# Recognition of the GDSL esterase/lipase EXL1 by a minibinder

A tyrosine on a loop, with a histidine beside it, marks the site examined here on GDSL esterase/lipase EXL1 from the PACMAD clade. The site also takes in several helices and the edge of a β-strand.

Target sequence: MPPVGCVPSQRTLGGGLATRACEPKRNEVALLYNARAQELIAAFNNNNSDVLVVFLDIYSILDDLMERGEEYGFSETTRGCCGTGTIEVTGLCDSRFVSVCDDVSQHVFFDSYHPTERAYRIIVNDIFLNYGHVLFS

Starting minibinder, 76 residues: GGRASRDELYDVFAAADPDNPNAAPEAQLARIPDPAIRRRLRRGYHALRDELEREHPEDRPASFYAGSSMAFIDRK

Structure prediction before any mutation:
Amino acid sequence: MPPVGCVPSQRTLGGGLATRACEPKRNEVALLYNARAQELIAAFNNNNSDVLVVFLDIYSILDDLMERGEEYGFSETTRGCCGTGTIEVTGLCDSRFVSVCDDVSQHVFFDSYHPTERAYRIIVNDIFLNYGHVLFS
Amino acid sequence: GGRASRDELYDVFAAADPDNPNAAPEAQLARIPDPAIRRRLRRGYHALRDELEREHPEDRPASFYAGSSMAFIDRK
């Protein structure tokens, strides 16, 4: 799991509308999930030699995008492009009913929990670079 | 060799949906030709997700990202 405590909706519950600090309990759960998932994946792979499950550290990738957003060319890392960028979700992101930001590519998040297309492409490229020889060998 | 391409990985991540928590893992499972392997992987995924949701029921909305943290590779 990614650092879900740092998605815009969880920052609203954490640091709030101004401070935008991450919600720490959600990130603790994500880290526990990631540790447990790696244990279960190792056990599964040991018992199933005809398949390989690879754990993808998307937690570190998305965390880096948000912490070093300027280095990736993002100007907004804590608010979505849709509406206020703090609570809106996919079903509410219709330009007939809510404002949409001027430049979606400047945001890590499109809504309060989904990354933008540009953020997704950066994540996928990093996975390709870090896991490519395992995934495509 | 590997089954995932850059476009396939993008499609898995873009399929993540809080209203359909199985969308991302099912997109990957659809590329596994052996139905017995698919069933084992699906059971393993659901057991992991059910464990997290049981211990942290208020964190259920976050569980939909679980399928995006794994890549399934058929070695056959």

All structures and outcomes below were computed by structure prediction, and none was confirmed by experiment. Each mutant was made from and compared with the baseline, the best design up to that point.

## 1. Y65F

Mutant Y65F was predicted to behave as a binder equivalent to the baseline. In binder helix 4, the tyrosine lay against target P2 and V4 and hydrogen-bonded to the backbone of target Y113. Phenylalanine, lacking the hydroxyl, kept only the nonpolar contacts, which suggests that the bond contributed little.

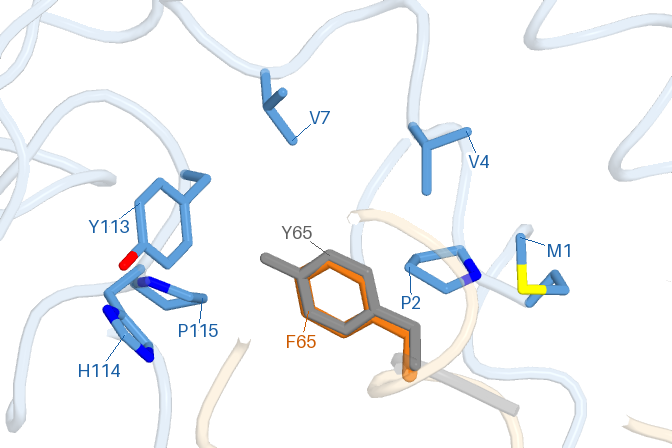
Y65F near target P2, V4 and Y113, with the old side chain in gray, the new one in orange and target residues in blue. In every panel, a dashed line is a polar contact in that particular model; some don't hold up in repeat predictions, and the text doesn't count them.

## 2. Y65M

For Y65M, the computed binding verdict was neutral. Methionine still touched target P2 but gave up both V4 and the bond to Y113. A flexible nonpolar chain apparently served here as well as an aromatic ring.

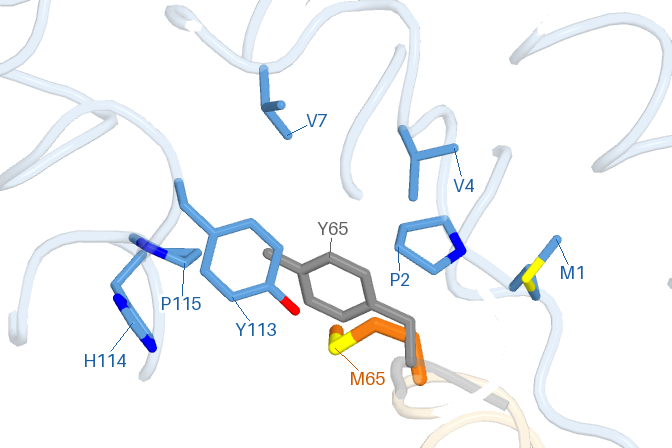
Y65M beside target P2, V4 and Y113.

## 3. L48Q

Following L48Q, the target was expected to be bound as well as by the baseline. The leucine, in binder helix 3, rested on target Y33, A37 and L40. Glutamine retained the last two, perhaps because its methylene groups could replace part of the leucine surface.

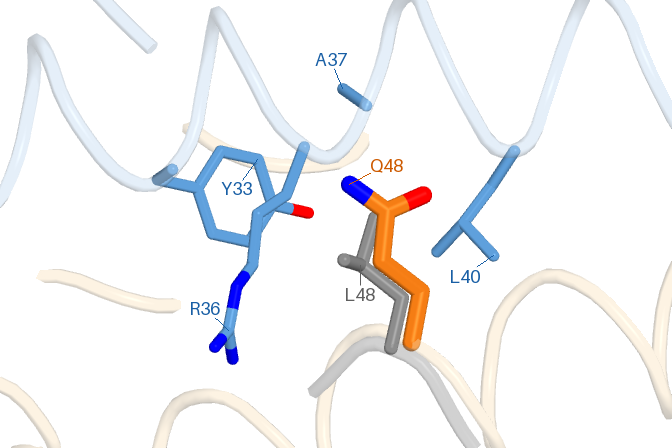
L48Q opposite target Y33, A37 and L40.

## 4. R6K

In the R6K mutant, modelled recognition of the target was intact. From binder helix 1, arginine contacted target V124 and F128 and hydrogen-bonded to N125. Lysine preserved the positive charge but only the F128 contact, so the other two interactions seemed dispensable.

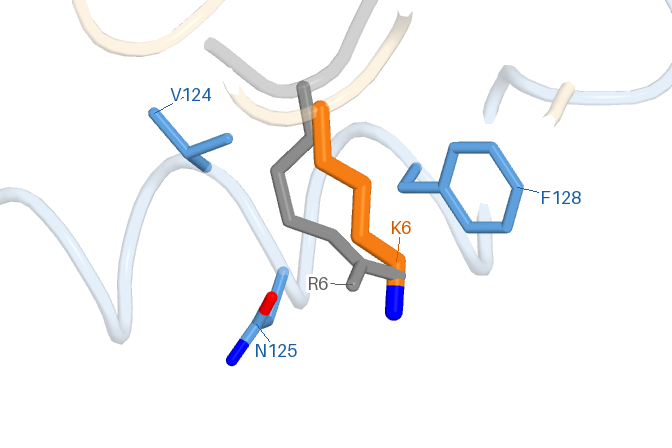
R6K with target V124, N125 and F128.

## 5. D17H

With D17H, the predicted affinity stayed where it was. This binder loop aspartate only grazed target H114, and histidine found no lasting partner. The position appeared too peripheral for the loss of its charge to matter.

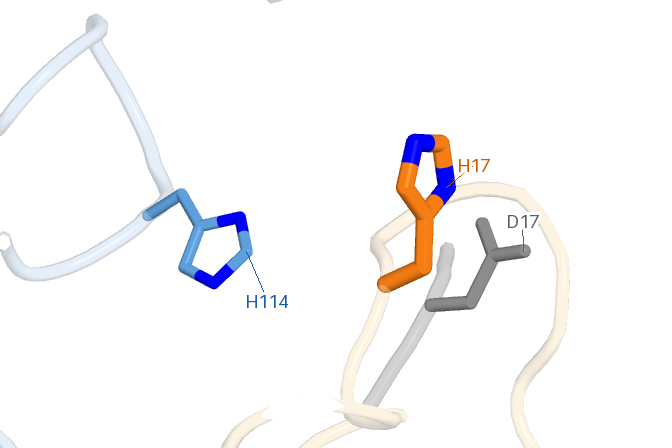
D17H near target H114.

## 6. L9K

With L9K installed, the design was modelled as an equivalent binder. The helix 1 leucine had touched target V124, whereas lysine lay against target F136. Elsewhere, binder Y10 and F13 lost target Y120, and F13 also lost target I58. Meanwhile, the backbone of binder P61 bonded to target Y113, and binder F64 and Y65 gained target H114 and P115, respectively. These gains may have offset the losses.

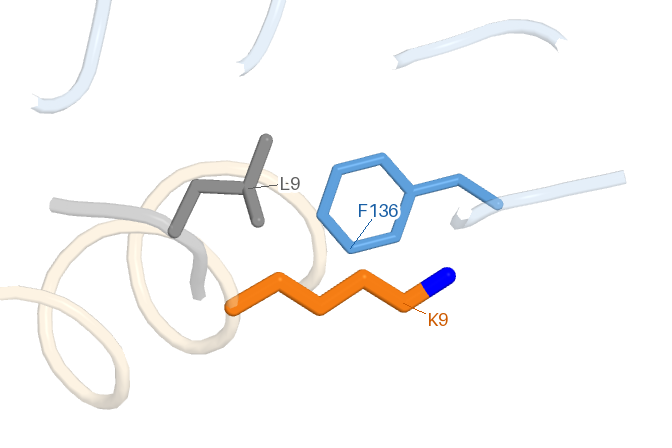
L9K near target F136, with the old binder superimposed on the new pose.

## 7. S5W

Mutant S5W behaved in the prediction as the equal of the baseline. Serine, in the binder's N-terminal loop, scarcely reached target F136, while tryptophan spread across target F128, L135 and F136. The contacts did not explain why this extra nonpolar packing brought no benefit. The starting design remained the baseline.

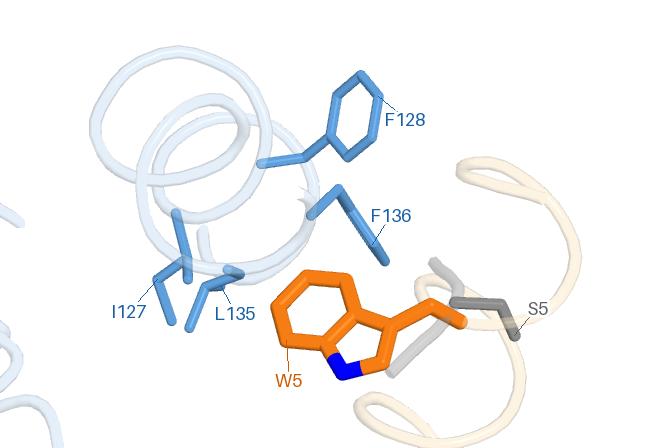
S5W beside target F128, L135 and F136.

## 8. A62F

For A62F, the predicted binding verdict was favorable. Alanine, in the loop before binder helix 4, touched only target M1 and V4. Phenylalanine kept both and extended to target Q10, R26 and Y113, probably filling space that a methyl group left open. A broad ring suits such mixed surroundings because it can lie against both aromatic groups and the aliphatic stems of polar residues.

Elsewhere, binder L48 gained target I41, and binder R6 lost its bond to target N125. A62F was carried forward in the new baseline.

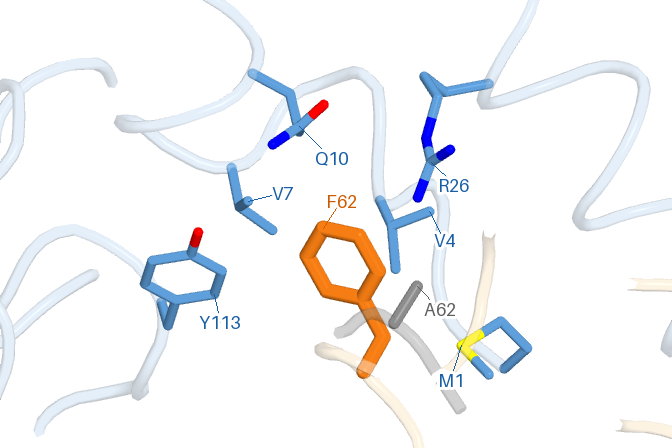
A62F among target M1, V4, Q10, R26 and Y113.

## 9. R3F

Following R3F, the target was expected to be bound better than by the baseline. Arginine, in the binder's N-terminal loop, had only brushed target F136. Phenylalanine settled against that residue, and its main chain hydrogen-bonded to the main chain of target L135. The ring plausibly suited this hydrophobic spot better than a charged group and helped position the backbone.

Binder L9 and S69 also gained target I127 and I58, respectively, while binder F13 and I37 lost target Y120 and V51. The baseline became R3F+A62F.

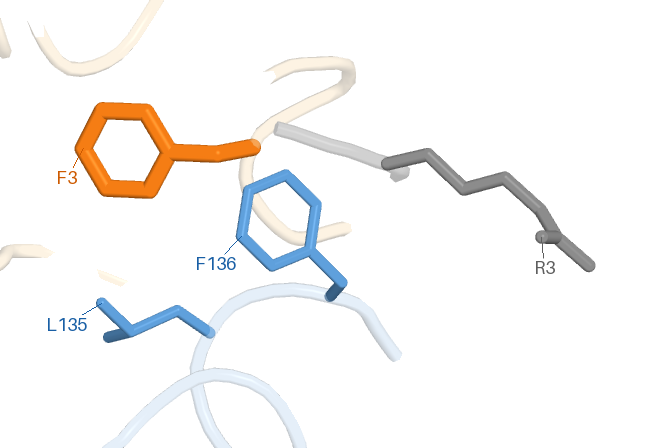
R3F at target L135 and F136, with the old binder superimposed on the new pose.

## 10. D59L

With D59L, the computed affinity for the target rose. Aspartate, in the loop after binder helix 3, had formed a salt bridge with target R26. Leucine instead leaned on target V29 and Y33. Binder E58 also lost its backbone bond to target R26, and binder Y10 its packing against target E117.

Exposed ion pairs compete with water and often yield little net energy, so covering the nonpolar face of the target helix was probably the better bargain. The baseline became R3F+D59L+A62F.

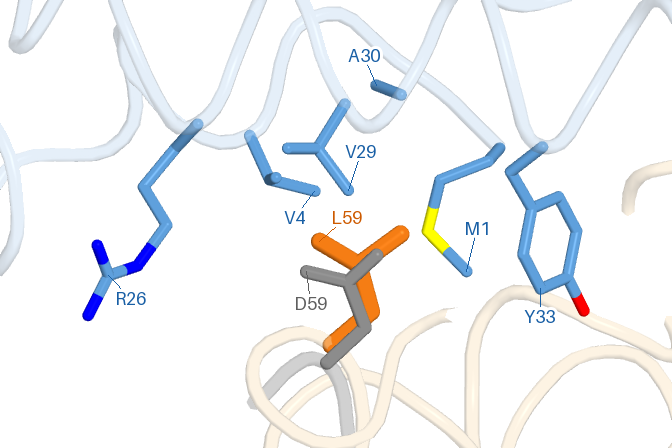
D59L beside target R26, V29 and Y33.

## 11. D50R

With D50R installed, the design was predicted to be an equivalent binder. Neither side chain at this position in binder helix 3 engaged the target consistently, which may explain why the charge reversal was tolerated. Binder L48 lost target I41 and binder Y65 lost target V4, without evident cost.

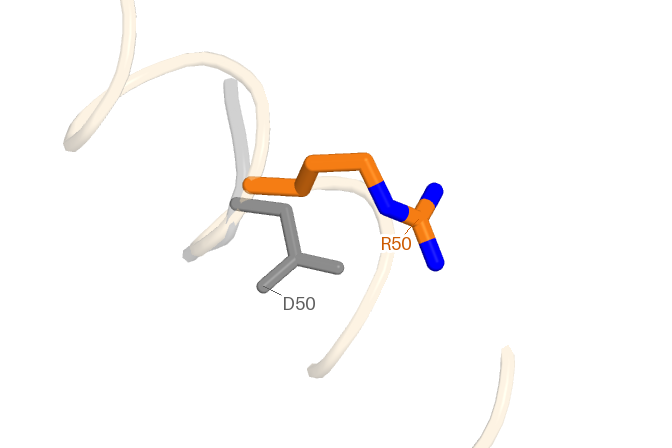
D50R in the binder, with no target residue near enough to be drawn.

## 12. R75A

Mutant R75A was modelled as binding on a par with the baseline. Near the binder's C-terminus, arginine touched target D50, V51 and L52 and made a main-chain hydrogen bond with the first of these. Alanine lost only the L52 contact, while binder I37 and K76 gained packing against target D50, and binder A71 against target L135. The long side chain seemed unnecessary, consistent with an attachment through the backbone.

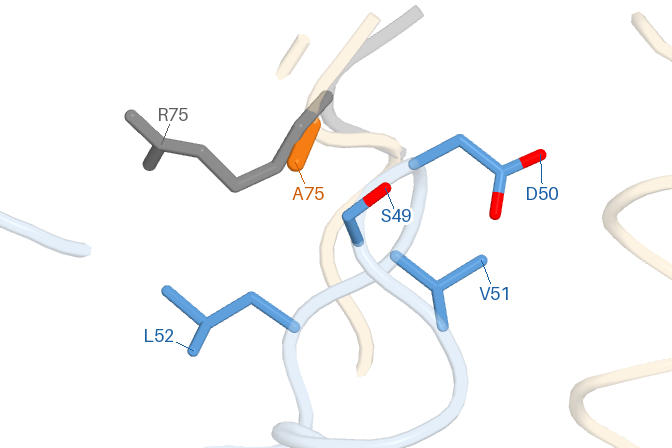
R75A alongside target D50, V51 and L52.

## 13. E51D

For E51D, the computed verdict on binding was neutral. Glutamate in binder helix 3 formed a salt bridge with target R36 and touched target L40. Aspartate, one methylene shorter, lost the bridge and hardly reached L40. Binder E55 also paired with target R36 and may have cushioned the loss.

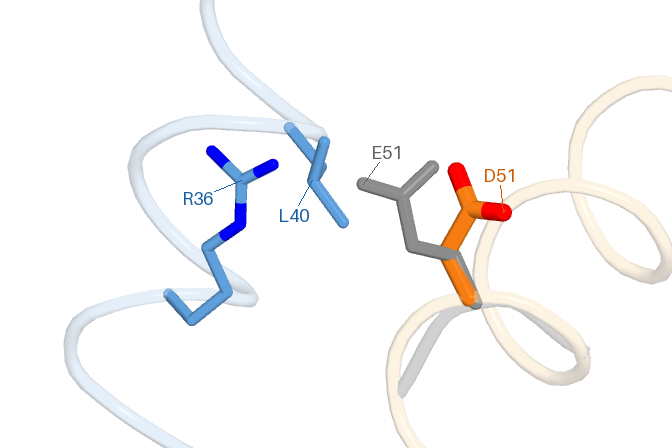
E51D facing target R36 and L40.

## 14. K76E

Following K76E, the target was predicted to be held as well as before. The binder's last residue had shared a main-chain hydrogen bond with target D50, whereas glutamate made no persistent contact. Like charges may have kept the two apart, but the terminus appeared to contribute little either way.

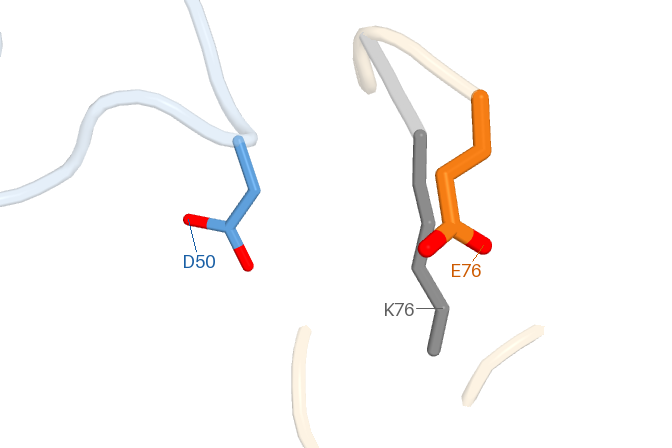
K76E near target D50.

## 15. E55D

In the E55D mutant, predicted recognition was preserved. Shortening this side chain in binder helix 3 removed its packing and salt bridge with target R36, and binder Y65 lost target V4. Together with E51D, this suggested that either bridge to the arginine could be spared, although the two were never removed together.

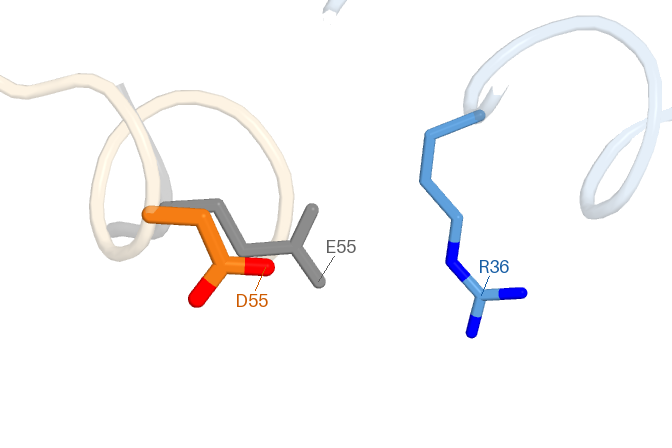
E55D next to target R36.

## 16. L59I

With L59I, the modelled affinity held steady. In this binder loop, isoleucine kept the contact with target Y33 and exchanged target V29 for M1. Hydrophobic character thus seemed more important than the exact branching. Leucine was retained.

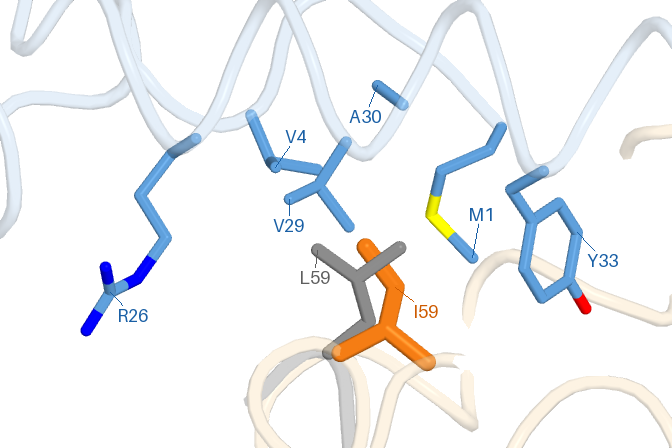
L59I among target M1, V29 and Y33.

## The final design

The best design was R3F+D59L+A62F, whose predicted binding was far better than that of the start and whose interface was modelled with confidence.

Final sequence: GGFASRDELYDVFAAADPDNPNAAPEAQLARIPDPAIRRRLRRGYHALRDELEREHPELRPFSFYAGSSMAFIDRK

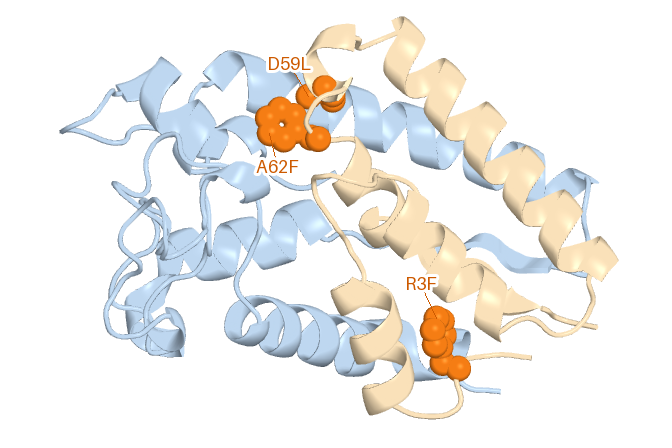
The final complex, with the target in pale blue, the binder in pale orange and the side chains from R3F+D59L+A62F as orange spheres.

## What this target wants from a binder

The predictions favored hydrophobic side chains at three binder loop positions: phenylalanine at 3 against target F136, leucine or isoleucine at 59 against target Y33, and phenylalanine at 62 between the target's N-terminal segment and Y113.

These supplemented a broad existing interface. In the final model, binder L9, Y10 and F13 covered the helix around target V124, and binder L48 and L52 met the helix around target L40. The backbones of binder S69, A71 and I73 paired with those of target L56, V54 and L52. Most of these positions were never varied, so their importance was inferred from structure alone. Binder position 65 accepted tyrosine, phenylalanine or methionine, and positions 9 and 48 each tolerated a polar replacement.

No mutant was predicted to be plainly worse than its baseline, so the choices to avoid are the ones that were superseded: arginine at 3, aspartate at 59 and alanine at 62. The predictions also gave little reason to protect a single salt bridge, or to expect that any added bulk would help, since tryptophan at 5 made new contacts to no advantage. They favored nonpolar side chains fitted to the particular patches around target Y33, Y113 and F136.